Nonpolar side chains surrounded by charges of both signs pose a double problem: a binder must cover the hydrocarbon while accommodating the charged groups beside it. Such a site, largely helical, was presented here to a 94-residue minibinder by an ArnR1-like winged helix-turn-helix domain-containing protein from Bacillota. All structures and effects on binding below were computed, so they are plausible estimates rather than measurements.

Target sequence: MIKELYELGIITVKTPSGNPVKAYNIERTLCDILRKHNNVDIQIVSDAFKRYAKSSNKDIPRLSEYAKKLRVEKKLRAYLEVLL

Starting binder: DNSRELRRPVRVDGRDYTLKLYYAPNRPGAAFGLLKDANGRAVDGANFSAEGPDAFVARTNTFTAVIVRDRDDPDVWYLDLYVDGRRVARARLN

Computed backbone of the complex, before any changes:
């Protein structure tokens, strides 16, 4: 994985004690799930996308952009066609 | 949240559809579209691909959607819908 893709979706969040740590945002996490789709229970994947689609904080353009860069656009579209 | 939604009717072969577009004005290439039938069921999805620096195109079985930069104002983008090679609608995205 090239450095730019490794860093895609990294945000800084704080632990309960206030220390900064880096984590992937939800859109990157969803794309990573799609990249591992054959190795993850389909119900778990479906539930993750259902929760995301109901979220007020969802960012569909960001999710689509990440899916394009991570080459999972077709897999993503299949879920979005059902849930949106 | 920078995400916006836009809905536009599109008529193809005597049938009415709605294009539902999810987009971000500052990242037009990240747009994602769903073609909805009269019952609200998605019958197609549209991912956009760059065709140069000023246009992003999604071709579906029923229509072509183009996100195109305004000729005169580089910060303005439009959504153009084409059916059978003819522009049938235009909407300003920002």
């Amino acid at each position: 994985m090239i450095k730019e893709l490794y860093e895609l979706g990294i945000i800084t969040v704080k632990t309960p004690s206030g220390n900064p740590v880096k984590a992937y945002n939800i859109e990157r996490t969803l794309c990573d799930i799609l990249r591992k789709h054959n190795n993850v229970d389909i119900q778990i994947v479906s539930d993750a996308f259902k929760r995301y689609a109901k979220s007020s904080n969802k960012d569909i353009p960001r999710l689509s952009e990440y899916a394009k860069k991570l080459r999972v656009e077709k897999k993503l579209r299949a879920y979005l066609e059902v849930l949106l | 949240d920078n995400s916006r939604e836009l809905r536009r009717p599109v008529r193809v072969d005597g049938r009415d559809y709605t294009l539902k577009l999810y987009y971000a004005p500052n990242r037009p290439g990240a747009a994602f579209g769903l073609l909805k039938d009269a019952n609200g069921r998605a019958v197609d999805g549209a991912n956009f691909s760059a065709e140069g620096p000023d246009a992003f195109v999604a071709r579906t079985n029923t229509f072509t959607a183009v996100i195109v930069r305004d000729r005169d104002d580089p910060d303005v983008w439009y959504l153009d819908l084409y059916v059978d090679g003819r522009r049938v609608a235009r909407a300003r995205l920002n």

At the outset, the binder's Y22, F32 and L34 lay across the target's I60, L80 and L84, while A24 and A30 touched target P61. Around these nonpolar residues stood the target's acidic D59, E65, E73 and E81 and its basic R62, K68 and R77.

## Variant 1: S3D

With S3D, predicted binding came out weaker than for the starting design. This binder loop position rested against target D59 and P61 before and after, but aspartate brought a negative charge close to D59. Repulsion between the carboxylates probably explained the loss, and serine stayed.

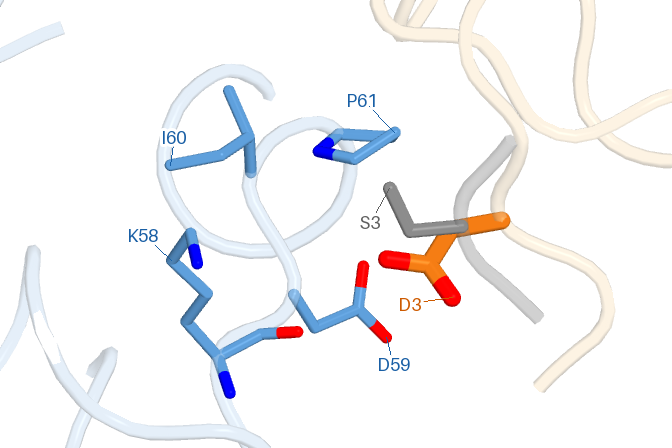
S3D beside target K58, D59, I60 and P61, with the old side chain gray, the new one orange and target residues blue. Only one of the repeated predictions is pictured each time, with dashes for its possible hydrogen bonds; the discussion ignores those that don't recur across predictions.

## Variant 2: G45S

G45S was predicted to make the binder hold the target more tightly, and was carried forward. Glycine, in the fourth strand, had hydrogen-bonded to target R77 and E81 through its backbone alone. Serine packed against both and added side-chain hydrogen bonds, plausibly because a hydroxyl can both accept from arginine and donate to glutamate. Binder N47 also gained a hydrogen bond to R77.

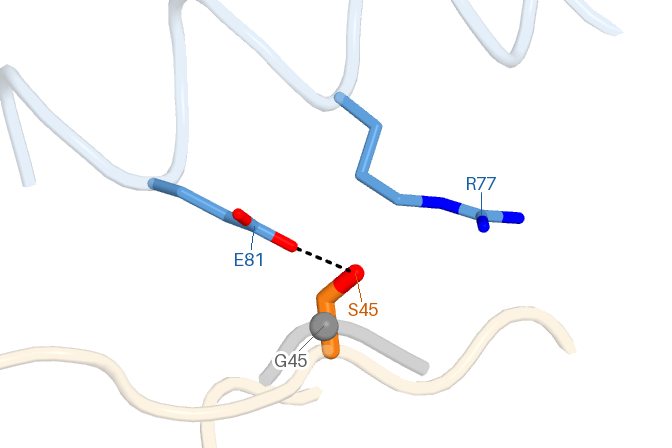
G45S with target R77 and E81.

## Variant 3: A42P

The computed effect of A42P on binding was neutral. Proline leaned on target E81 from a binder loop just as alanine had, and contacts gained elsewhere came with others lost. Alanine was retained.

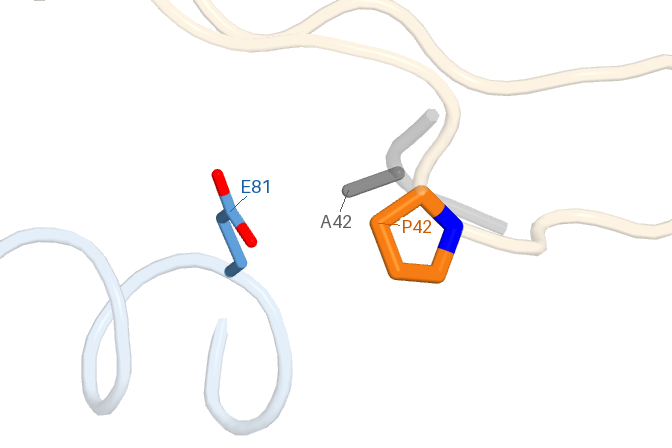
A42P next to target E81.

## Variant 4: S45N

S45N brought a decline in predicted binding and was discarded. Asparagine still hydrogen-bonded to target E81, but no longer packed against it or bonded to R77. Hydrogen bonds from binder N47 to R77 and from the G29 backbone to target K68 also vanished. The larger amide apparently fitted less well than a hydroxyl.

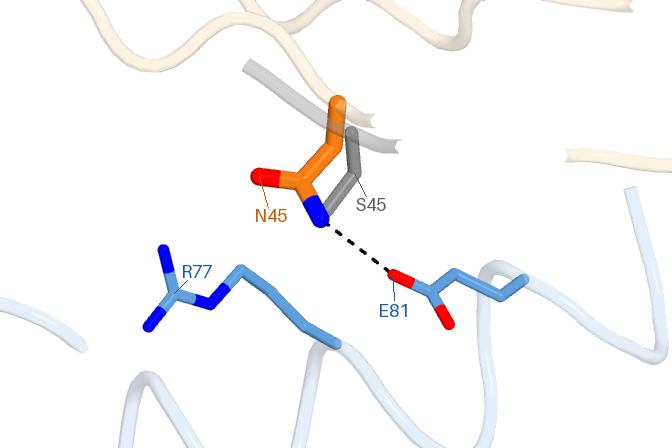
S45N alongside target R77 and E81.

## Variant 5: R27N

With R27N, modelled binding was about equal to that of the best design so far. The binder's loop arginine had formed a salt bridge with target E65 while sitting near the like-charged R62. Asparagine gave up both for a hydrogen bond to E65, so the lost attraction and relieved repulsion may have cancelled. Arginine remained.

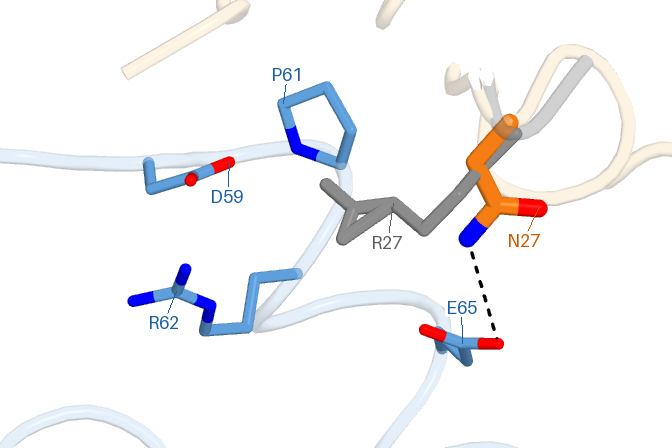
R27N near target D59, P61, R62 and E65.

## Variant 6: D1N

Put simply, D1N tightened predicted binding, and it joined G45S in the best design so far. The binder's N-terminal aspartate had made no lasting contact, whereas asparagine settled against target D59. Removing a negative charge probably eased the approach to that carboxylate, the converse of S3D.

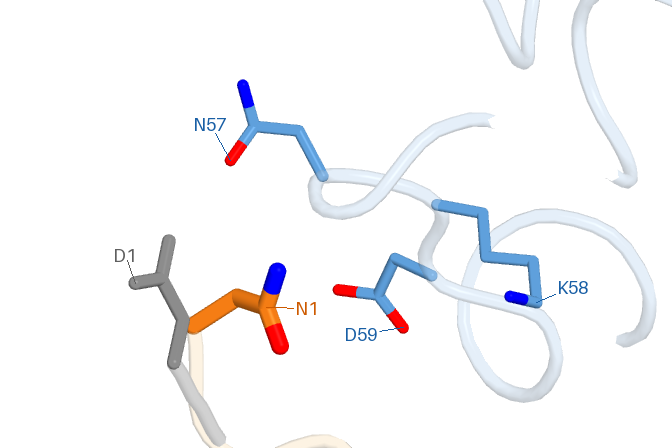
D1N with target N57, K58 and D59.

## Variant 7: S45N

S45N was evaluated again, now with binder N1 present, and the prediction was unfavorable. Asparagine once more kept the hydrogen bond to target E81 but lost the packing against it, while binder N47 shifted from target E73 to R77. Serine, which stayed, had no bond to R77 in this background, so its advantage seemed to lie partly in fit.

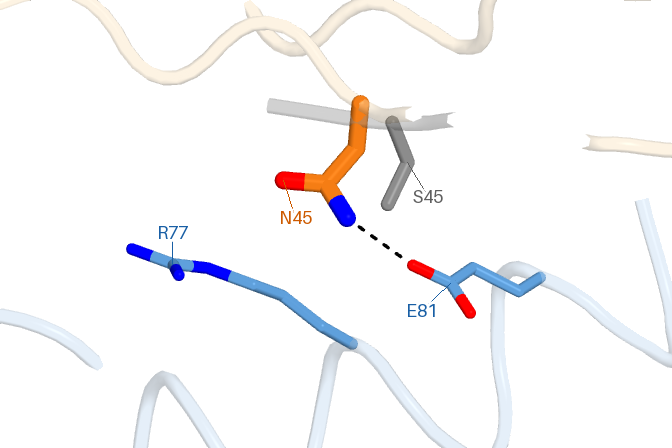
S45N beside target R77 and E81.

## Variant 8: E5K

E5K left expected binding essentially unchanged and was not adopted. Glutamate in the binder's first strand had only grazed target K58, and lysine found no steady partner. The position was probably too peripheral for a charge reversal to matter.

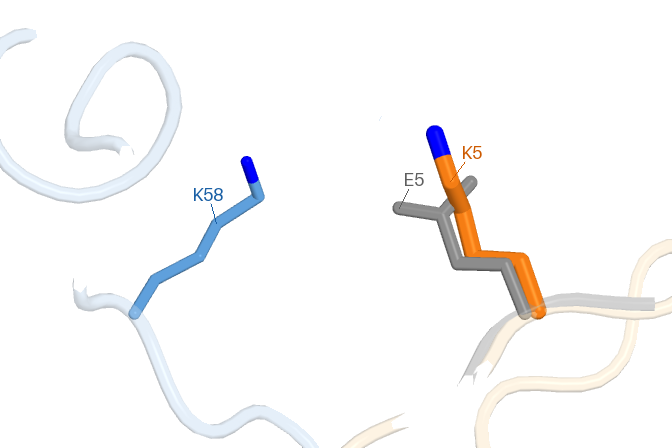
E5K and target K58.

## Variant 9: N47R

With N47R, predicted binding fell far below that of the best design so far. Asparagine, in the fourth strand, had touched target E73 and hydrogen-bonded to R77. Arginine gained a salt bridge with E73 but put its positive charge beside R77. The binder also lost its R27 salt bridge to target D59 and its F48 backbone bond to K68. Repulsion and disruption apparently outweighed the new ion pair, and the variant was dropped.

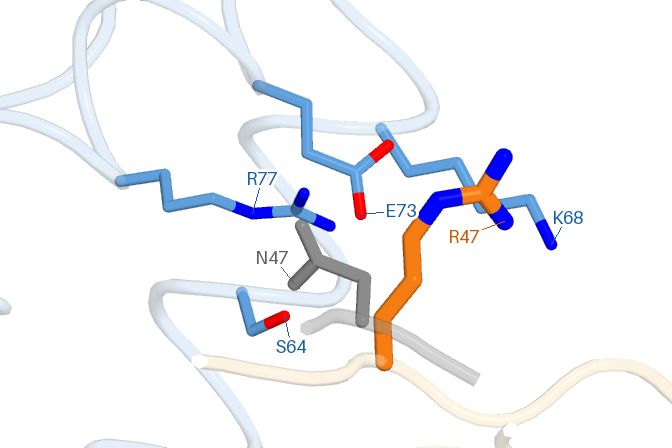
N47R among target S64, K68, E73 and R77.

## Variant 10: N1W

In the model, N1W left the binder holding on much as before. Tryptophan lay against target P61, R62 and E65 instead of D59. Binder S3 gained a hydrogen bond to D59, while R27 lost its salt bridge there. Two very different uncharged residues thus served equally well at the terminus, and asparagine was kept.

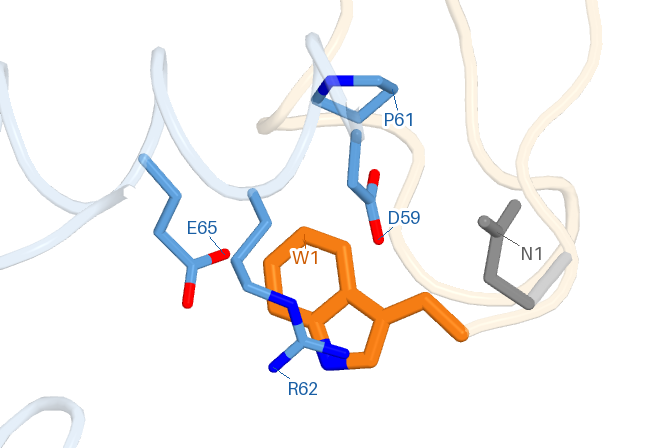
N1W with target D59, P61, R62 and E65, the old binder laid onto the new pose.

## Variant 11: K36M

The computed verdict on K36M was unfavorable. Lysine, in the binder's third strand, had donated a hydrogen bond to the backbone of target L84. Methionine has similar length but no side-chain donor, and made no steady contact. Loss of that anchor was the likely cost, so lysine stayed.

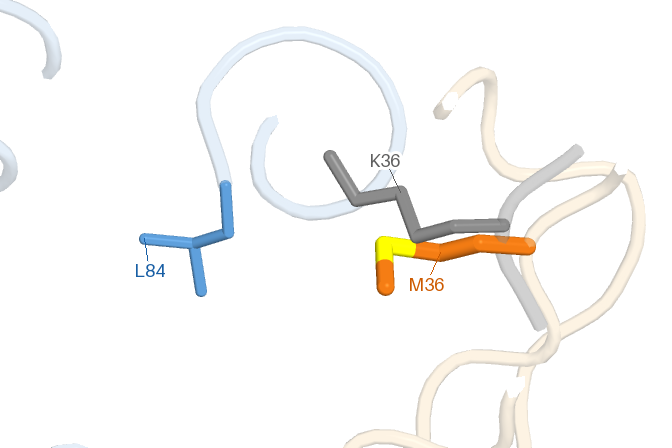
K36M near target L84.

## Variant 12: S45P

S45P lowered predicted binding and was set aside. Proline touched target R77 but gave up both the packing and the hydrogen bond with E81. Lacking a hydroxyl and a backbone NH, it had nothing to donate, and its ring may also have strained the strand.

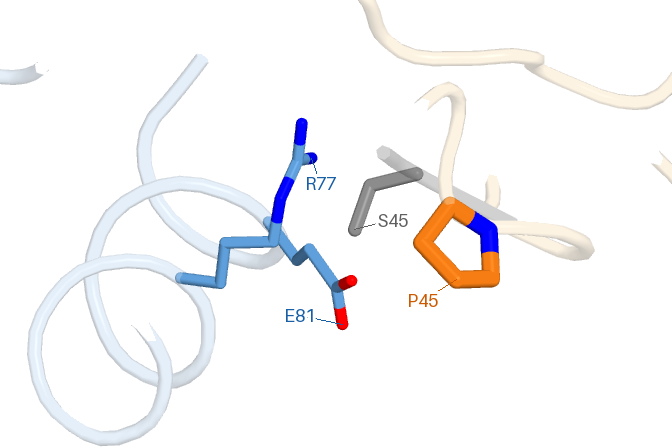
S45P with target R77 and E81.

## Variant 13: F32L+L34F+S45Q+F48W

With F32L+L34F+S45Q+F48W, modelled binding came out far weaker, and none of the four was kept. In the binder's third strand, L32 retained target I60 and gained S64 but let go of R77 and L80, which the enlarged F34 picked up. Q45 lost serine's contacts with target E81, while W48 preserved the backbone bond to K68. The damage could not be assigned to one substitution, although losing E81 echoed the other replacements of S45.

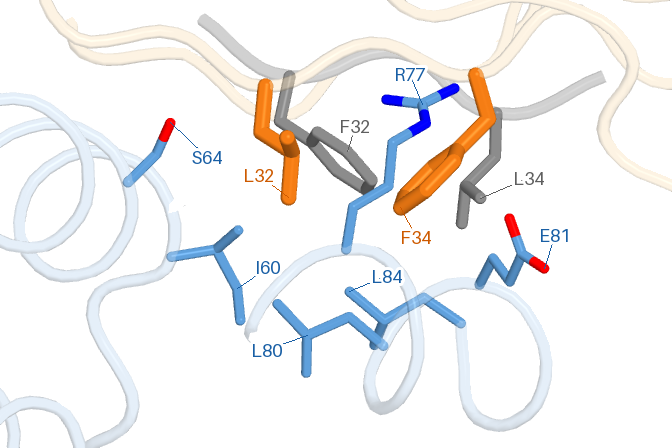
F32L and L34F against target I60, S64, R77, L80, E81 and L84.

## Variant 14: Y22W

Y22W was expected to leave the binder's grip about the same. The larger ring, on the second strand, kept target I60 and L84 and also reached P61. Tyrosine seemingly covered enough of this nonpolar patch already, and it remained.

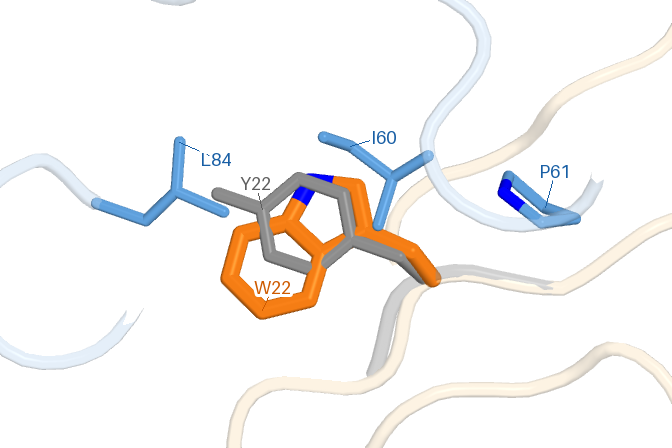
Y22W over target I60, P61 and L84.

## Variant 15: A30I

A30I was judged strongly unfavorable for predicted binding and was rejected. In this binder loop, isoleucine kept alanine's contact with target P61 and extended to E65, but binder A24 lost its hold on P61. A bulky, purely nonpolar group beside a carboxylate may have fitted poorly, though the contacts did not explain so large a fall.

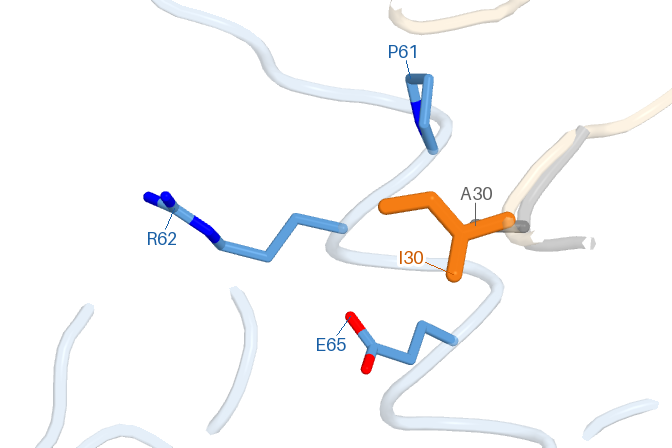
A30I beside target P61, R62 and E65.

## Variant 16: N47F

N47F improved computed binding and became part of the best design so far. Phenylalanine sacrificed the hydrogen bond to target R77 but packed against S64, E73, L76 and R77. A neutral ring could cover leucine and the hydrocarbon stems of the charged residues, probably without the repulsion that arginine had met here.

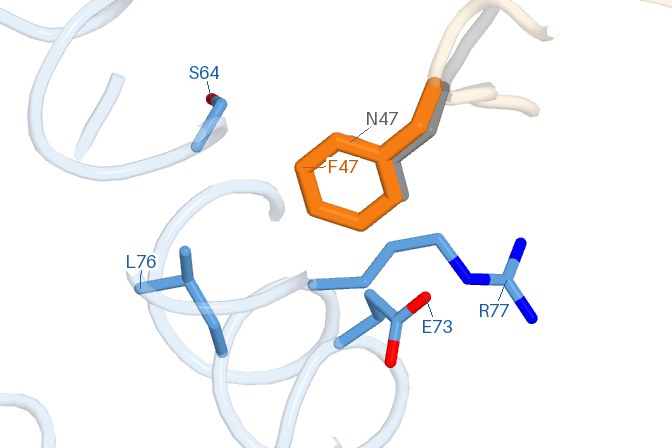
N47F against target S64, E73, L76 and R77.

## Variant 17: N26D+A30T+G33T+V66E

With N26D+A30T+G33T+V66E, predicted binding came out stronger, and all four were kept. Only T30 steadily touched the target, packing on P61 and E65 as isoleucine had and adding a backbone hydrogen bond to S64. Its smaller, more polar side chain may have suited that spot better. Elsewhere, binder F32 traded target I60 for L84, S45 gained a backbone bond to E81, and D44 came close to that like charge. Binder R27 moved away from both D59 and R62. No single substitution could be credited.

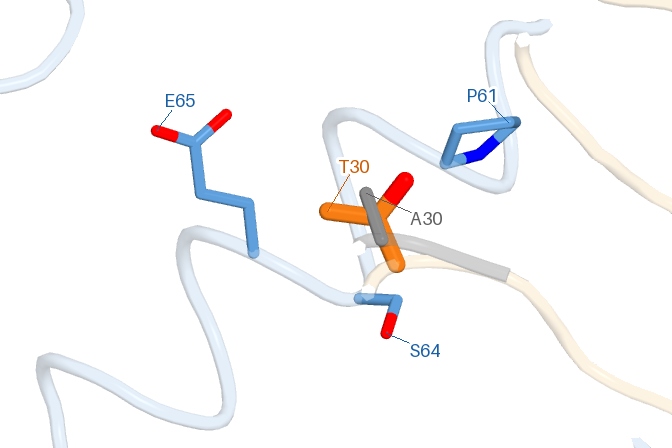
A30T with target P61, S64 and E65.

## The resulting design

The best design overall carried D1N+N26D+A30T+G33T+G45S+N47F+V66E. Its predicted binding was far better than that of the start, and its interface was modelled with confidence.

Final binder: NNSRELRRPVRVDGRDYTLKLYYAPDRPGTAFTLLKDANGRAVDSAFFSAEGPDAFVARTNTFTAEIVRDRDDPDVWYLDLYVDGRRVARARLN

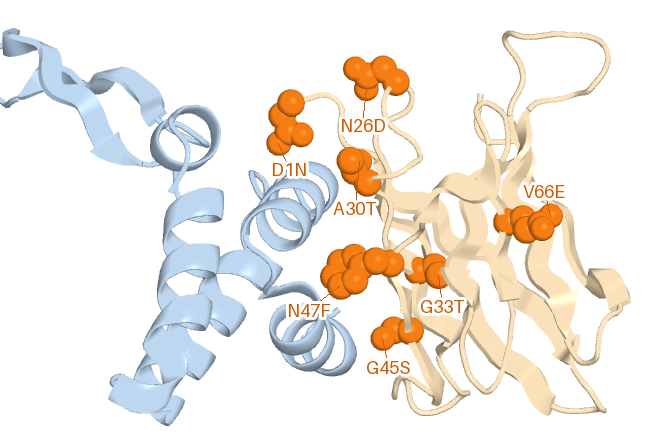
The final complex, with the target pale blue, the binder pale orange and side chains that differ from the start as orange spheres.

## What the target wanted from a binder

The predictions favored a nonpolar center, with binder Y22, F32, L34 and F47 together covering target I60, L76, L80, L84 and the stem of R77. An aromatic ring at 47 was a clear gain, whereas a larger ring at 22 added nothing.

Around that center, they favored well-fitted polar groups: serine at binder position 45 for target R77 and E81, lysine at 36 for the L84 backbone, and uncharged residues at 1 and 3 beside D59. Position 30, against target P61, accommodated alanine or threonine, the latter tested only with other substitutions. Positions 5, 27 and 42 tolerated the replacements tried.

The predictions argued against acidic residues near target D59, arginine at binder position 47, isoleucine at 30, removing the donor at 36, and replacing S45 with glycine, asparagine or proline. An added contact or salt bridge was no guarantee of better predicted binding, particularly when neighboring contacts were lost with it.